Editing a Minibinder Against a DUF1572 Domain-Containing Protein

The starting design was a 74-residue helical minibinder that laid its first and third helices against a DUF1572 domain-containing protein from Chengkuizengella. All structures and binding outcomes here were computed, not measured.

Target sequence: MGKHYLETVIQNFEGLKSLGERAIIQVDESHINFSENENSNSVSIIVKHLHGNMKSRWEHFLEVDGESSGRNRDSEFEGSIHTKEELFSIWNEGWDFVFNAIHNLEENDLNKIITIRSQPLTVIQAIQRQVSHYSYHVGQIVYLSKLLSSSWDSLSIPKGKSKEFNKRMMNKNT

Starting binder: SDDDFSDEDMAQQFRNFERFMKKLMKALEENKNMSEEEFEQLVEDLMEEENLIDYYDEDLWAVFLKMYRAFMGQ

The two are predicted to dock like this:
């Protein structure tokens, strides 16, 4: 139960990281900062937001609530991101916090209670909250990247195989 | 055809997507027993309603499905 759950969580986070980064690869570098206004959700702003959340939530996952401990959020990247190399550096560092924490969890940790914003949660509940949260933002990244790309290759299946994928998905429950 | 999006067209697409996401999350919160089939139909309906259907595909579905499963597993 617990070992299988942790393996499933790792696969989910790996899948989210892969989808997001393959989407960002396809964004023209001139568009990584495009947004409706100064504080709107550009791809770069979403990546900075994810990085800050990932560091705050996962760096001391079992020991400290990054938000309730008086932790200063000034650890978020403050500068402008000008290149995709910089963007991927921030992206990868954020995910490193996540995977380092998950890989250090044991089955016995799953029943522990931790605190997020002074609310008690089990470790399982906290993990699921972050899977949902990161899925939301990866969805934003995939959509914005597709909108901002000059061309688009499918992320979930090999190039040129989208029709085969849709046919297979229609049959997956048989 | 016209391959160029104006900055205004892109901004409108950002606003449309933000409304889509808000409506999607609200619907999930209001129906905690939504089936995966009902969720898929909801996503398609909202994508059409918000004029996003041309960008909806298997890639976006894969992400929303992960979100749904995490949300329902809480």
């Amino acid at each position: 139960m617990g070992k299988h759950y942790l393996e499933t969580v790792i696969q989910n986070f790996e899948g989210l990281k892969s989808l997001g980064e393959r989407a960002i690869i396809q964004v023209d570098e001139s568009h990584i900062n495009f947004s409706e206004n100064e504080n709107s959700n550009s791809v770069s702003i979403i990546v900075k937001h994810l990085h800050g959340n990932m560091k705050s939530r996962w760096e001391h996952f079992l020991e400290v609530d990054g938000e309730s401990s008086g932790r200063n959020r000034d650890s978020e990247f403050e500068g402008s991101i000008h290149t995709k190399e910089e963007l991927f550096s921030i992206w990868n560092e954020g995910w490193d916090f996540v995977f380092n924490a998950i890989h250090n969890l044991e089955e016995n940790d799953l029943n522990k209670i931790i605190t997020i914003r002074s609310q008690p949660l089990t470790v399982i509940q906290a993990i699921q909250r972050q899977v949902s949260h990161y899925s939301y933002h990866v969805g934003q990244i995939v959509y914005l990247s597709k909108l901002l790309s000059s061309s688009w290759d499918s992320l979930s299946i090999p190039k040129g195989k989208s029709k085969e994928f849709n046919k297979r998905m229609m049959n997956k429950n048989t | 055809s016209d391959d160029d999006f104006s900055d205004e067209d892109m901004a409108q697409q950002f606003r449309n997507f933000e409304r889509f996401m808000k409506k999607l999350m609200k619907a999930l919160e209001e129906n905690k027993n939504m089936s995966e089939e009902e969720f898929e139909q909801l996503v398609e309906d909202l994508m059409e309603e918000e004029n996003l259907i041309d960008y909806y595909d298997e890639d976006l579905w894969a992400v929303f499905l992960k979100m749904y499963r995490a949300f329902m597993g809480q």

From the binder's first helix, M10 and F14 rested on the target's F34, F17 on Y143, and M21 and M25 on Y136, while R15 formed a salt bridge with target E36. From the third helix, L60, V63 and M67 lay along the target helix bearing S135, G139 and Y143. Each round edited the best design so far, called the incumbent.

The first round made the edit A11→R in the first helix. With it, the binder was predicted to bind more tightly. Alanine had touched the target's loop residue E36, and arginine kept that contact. A positive charge beside a glutamate may have helped, although no new salt bridge appeared. R11 was carried forward.

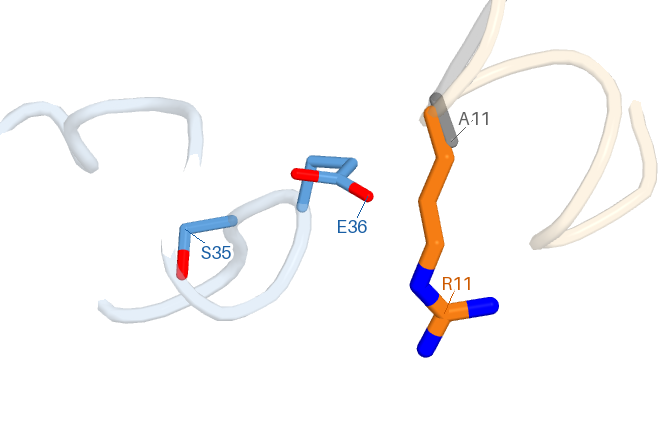
A11→R beside target S35 and E36, with the old side chain gray, the new one orange and target residues blue. In every panel, a dashed line is a polar contact in that particular model; the description keeps to bonds found in a majority of the models.

The second round tried R11→T. This variant was expected to bind far more weakly than the incumbent. Where arginine had rested on target E36, the threonine variant could not be placed reliably at all. Lost charge seems an incomplete explanation, since alanine had been tolerated. Threonine branches close to the backbone and suits a helix less well than either. R11 stayed.

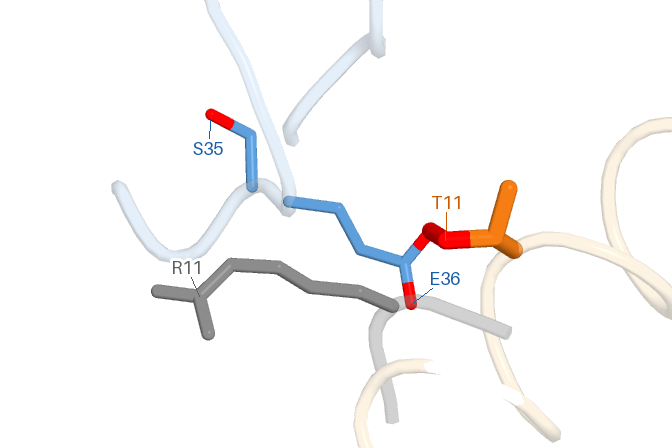
R11→T near target S35 and E36.

The third round made K66→L in the third helix. The edit was predicted to favor complex formation strongly. Lysine had lain against target G15, L16 and L19, whereas leucine met N12, L16 and V131. This largely nonpolar patch probably suited a hydrocarbon side chain better than a charged one. Although binder D59 lost its hydrogen bonds to target W152 and S154, the variant became the incumbent.

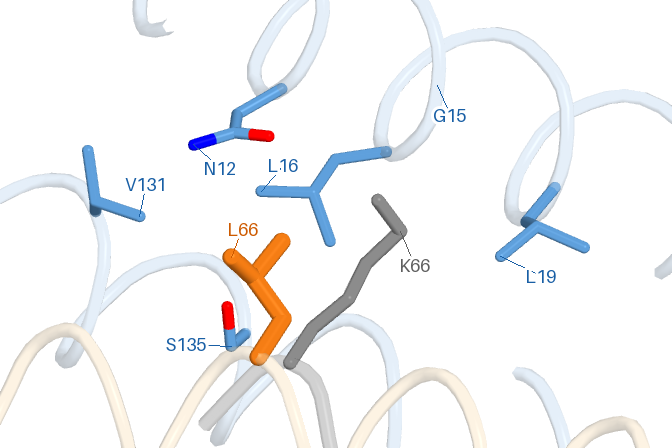
K66→L among target N12, G15, L16, L19, V131 and S135.

The fourth round combined L52→W, Y55→M and L60→F. Once these were in place, modelled binding was much looser. All three original residues had pressed on target Y143. Tryptophan only grazed it, methionine lacked the backbone hydrogen bond that Y55 had made to target K146, and phenylalanine lost contact with target G139. The binder shifted, and its Q13 no longer bonded to Y143. The cluster may have depended on a close fit, but no single edit could be blamed, and none was kept.

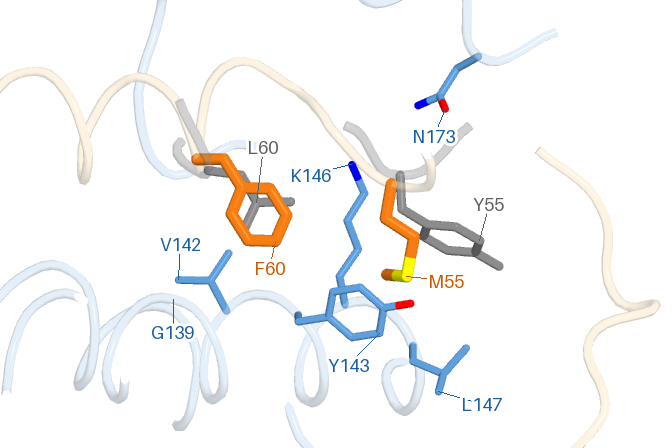
Y55→M and L60→F with target G139, V142, Y143, K146, L147 and N173.

The fifth round tried D2→S in the binder's N-terminal loop. Binding was expected to be on par with the incumbent. Neither side chain made lasting contact with the target, so removing the charge presumably mattered little. D2 was retained.

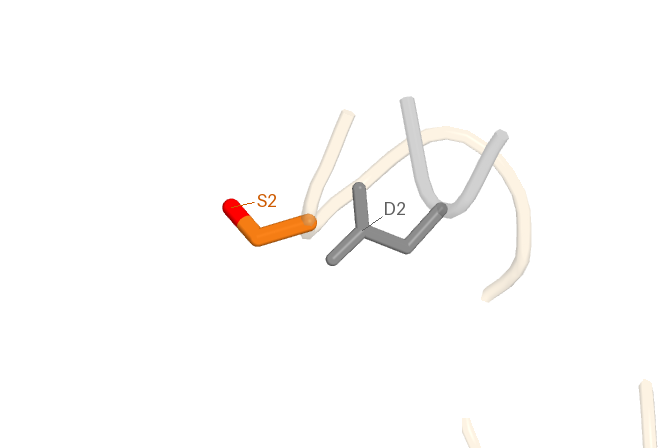
D2→S, with the old binder laid onto the new pose and no target residue near enough to draw.

The sixth round joined Q13→G, E18→I and Q74→S. Together they were predicted to disfavor complex formation heavily. Q13 had hydrogen-bonded to target Y143 and leaned on L147, E18 had sat near the like charge of target E36, and Q74 had just brushed target Q128. The variant had no dependable bound position. Glycine removes a side chain and loosens a helix, which made it a plausible cause, though an unisolated one. The incumbent stood.

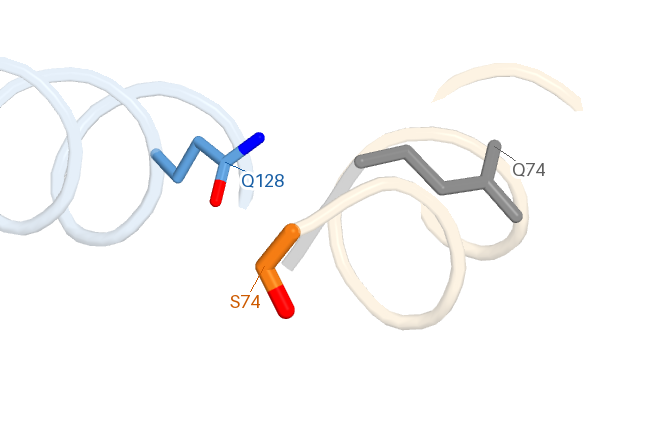
Q74→S near target Q128.

The seventh round made M25→F in the first helix. With this edit, the binder was computed to hold the target far more loosely. Methionine had rested on target Y136, but phenylalanine met S132 instead. Binder E18 gained a hydrogen bond to Y136, while D59 lost one to target S156. A rigid ring probably could not follow the tyrosine's surface as the flexible methionine had. M25 stayed.

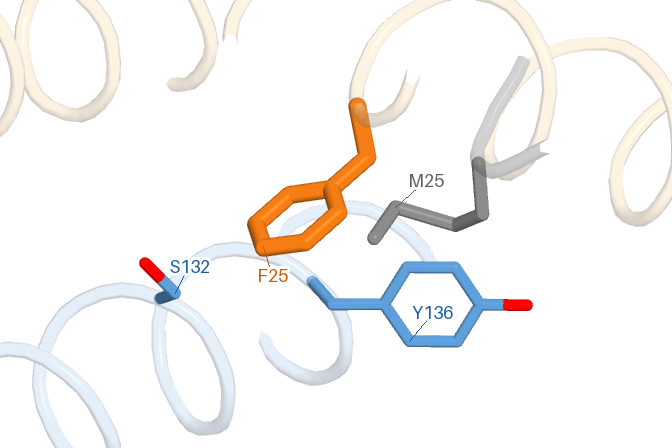
M25→F beside target S132 and Y136.

The eighth round combined F5→I, L60→A and A70→E. The variant was expected to bind much more weakly than the incumbent. F5 had covered target L147, L60 had lain across G139, V142 and Y143, and A70 had sat against V131 and S132. Afterwards, no convincing complex was found. Shrinking nonpolar side chains and putting a charge next to a valine could each have been costly, and their effects could not be separated. All three were dropped.

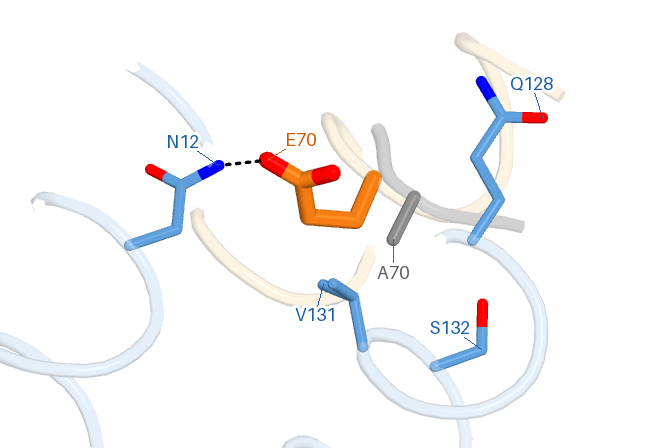
A70→E with target N12, Q128, V131 and S132.

The ninth round tried Q13→K. The edit likely left complex formation about unchanged. Lysine still leaned on target L147, and a hydrogen bond from the binder's backbone to Y143 stood in for the glutamine's bond. A long side chain with a polar tip seemed able to serve in either form. With no clear gain, Q13 remained.

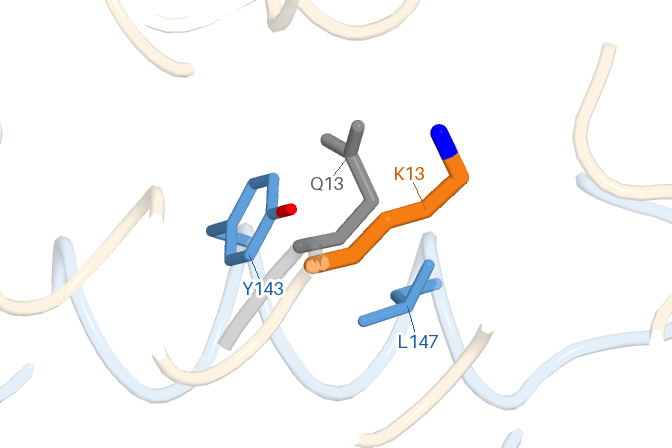
Q13→K beside target Y143 and L147.

The tenth round made R15→H in the first helix. Once it was adopted, predicted binding became far looser. Arginine had lain against target E36 and formed a salt bridge with it, while histidine scarcely reached it. Being shorter and mostly uncharged at neutral pH, histidine was probably a poor partner for the glutamate. R15 was kept.

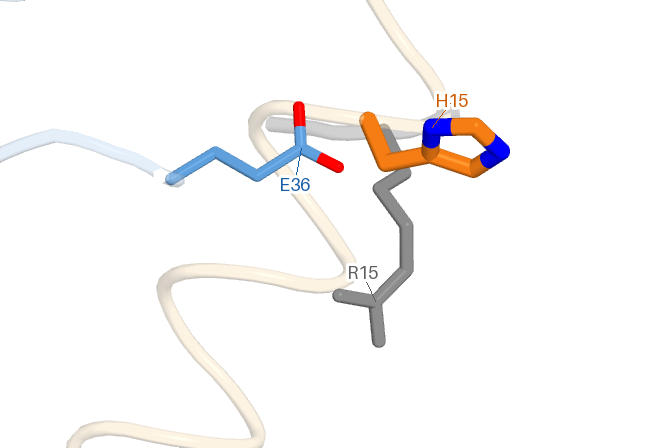
R15→H near target E36.

The eleventh round tried Q13→N. This variant was expected to show much weaker binding than the incumbent. Asparagine still touched target L147 but made no hydrogen bond to Y143. It carries the same amide as glutamine on a chain one carbon shorter, and it is less at home in a helix. Since lysine had been tolerated, length and helix preference appeared to matter more than the amide. Q13 stayed.

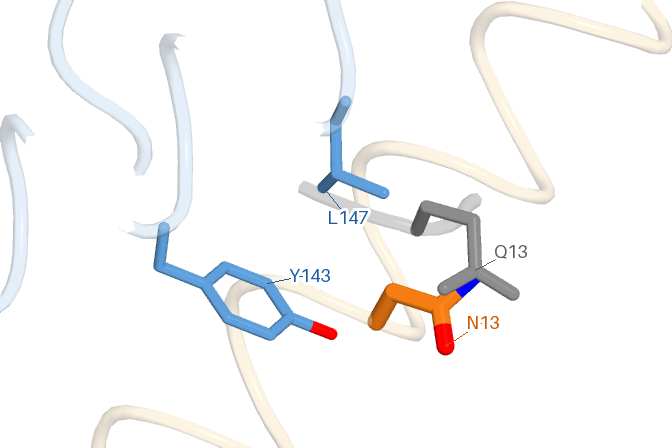
Q13→N beside target Y143 and L147.

The twelfth round made A70→G late in the third helix. The edit was predicted to leave complex formation essentially unaffected. Alanine had sat against target V131 and S132, and glycine only skimmed these and Q128. The methyl group apparently contributed little, but removing it brought no benefit, so A70 remained.

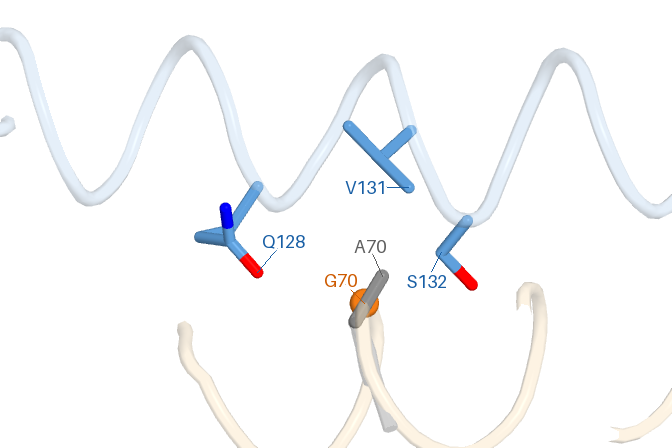
A70→G with target Q128, V131 and S132.

The thirteenth round tried M21→F in the first helix. With it, modelled binding was looser. Phenylalanine touched target Y136 as methionine had, but the binder shifted, and its M10, F14 and Y55 lost contact with target L147, S35 and K146, respectively. The ring may have been accommodated only at the expense of the fit elsewhere. M21 was retained.

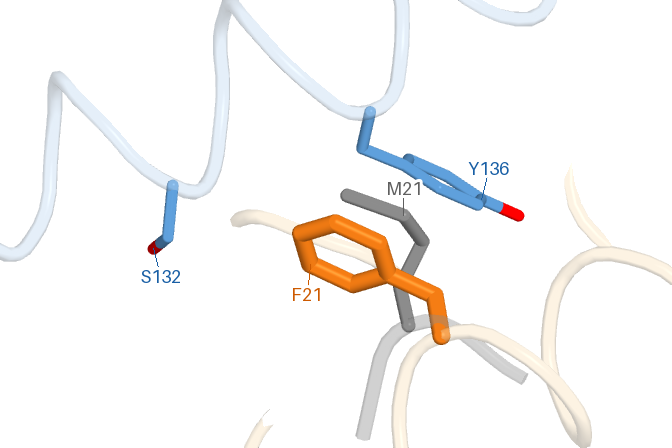
M21→F beside target S132 and Y136, with the old binder laid onto the new pose.

The fourteenth round made V63→Q in the third helix. The variant was expected to bind far more weakly than the incumbent. Valine had nestled among target L19, S135, V138 and G139, and with glutamine there the binder found no reliable seat. A longer, polar side chain was probably hard to bury in this close, largely nonpolar site. V63 stayed.

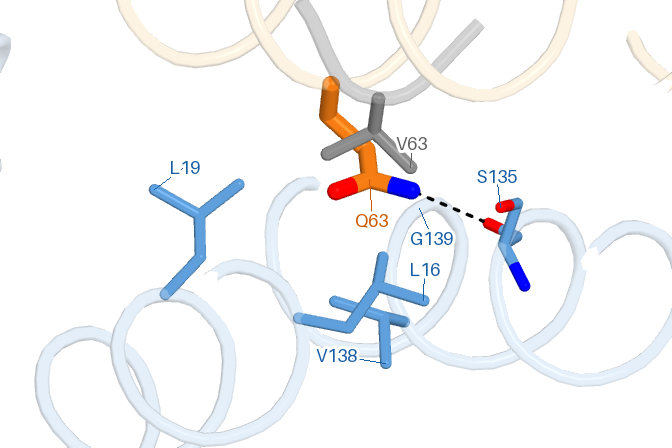
V63→Q among target L16, L19, S135, V138 and G139.

The fifteenth round combined F14→I, A62→Q and G73→M. These edits were predicted to favor complex formation strongly. Isoleucine kept the phenylalanine's contacts with target F34, L144 and L147 while giving up S35 and L148. Position 62 made no steady contact before or after. Methionine lay against target Q128, which glycine had hardly touched. A neater fit at 14, or added contact and a steadier helix at 73, could have explained the gain, but no edit was tested alone. All three passed into the incumbent.

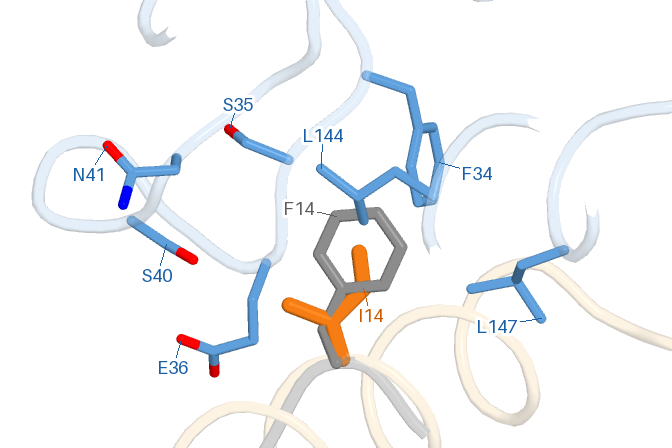
F14→I with target F34, S35, E36, S40, N41, L144 and L147.

The sixteenth round joined Y55→Q, D59→E and L60→A. Once they were made, the binder was predicted to bind more loosely. Glutamine kept contact with target Y143 and made a backbone hydrogen bond to K146, but lost L147. Glutamate exchanged the aspartate's hydrogen bonds to target L155 and S156 for a salt bridge with R22. Alanine lost the leucine's hold on target G139, V142 and Y143. The binder shifted and gained contacts with target K159, including a salt bridge from its own E40. These new pairings apparently did not repay the losses, though the blame could not be divided, and the edits were discarded.

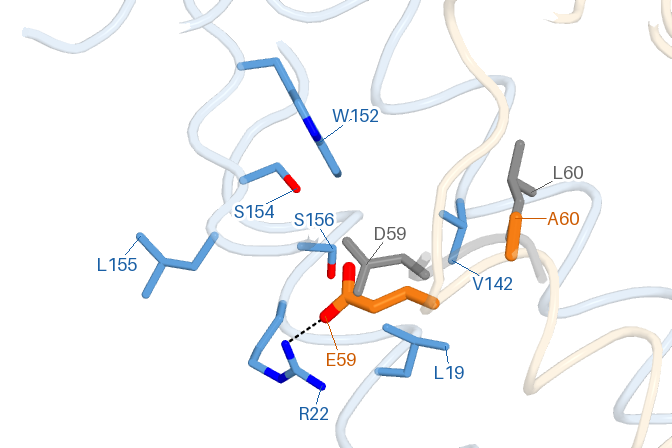
D59→E and L60→A with target L19, R22, V142, W152, S154, L155 and S156.

The best design was therefore that of the fifteenth round, carrying A11→R, F14→I, A62→Q, K66→L and G73→M. Its interface was modelled with confidence, and its predicted binding was far stronger than the starting design's.

Final binder: SDDDFSDEDMRQQIRNFERFMKKLMKALEENKNMSEEEFEQLVEDLMEEENLIDYYDEDLWQVFLLMYRAFMMQ

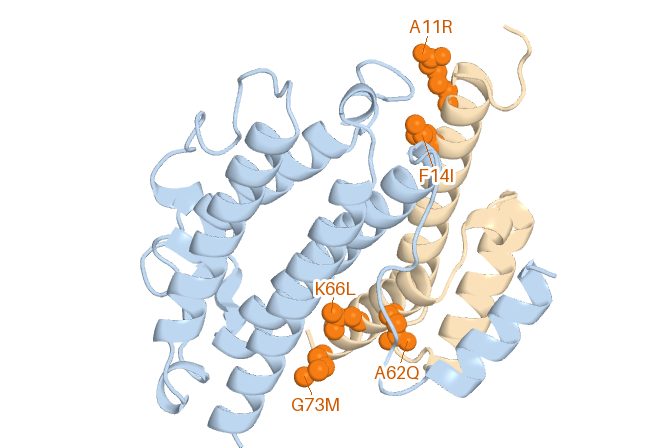
The final complex, with the target pale blue, the binder pale orange and the side chains that differ from the start as orange spheres.

The predictions favored a binder that covered the target's nonpolar surface with closely fitting side chains: valine at 63 against V138 and G139, leucine at 66 against L16 and V131, and methionines at 21 and 25 against Y136. Around that core, they favored arginines at 11 and 15 beside target E36, and a long polar residue, glutamine or lysine, at 13 beside Y143. Isoleucine at 14 and methionine at 73 were supported only as part of a group. Likewise, L52, Y55 and L60 around target Y143 seemed best preserved, although they were changed only in combinations. The predictions disfavored phenylalanine at 21 or 25, glutamine at 63, lysine at 66, threonine at 11, asparagine at 13 and histidine at 15.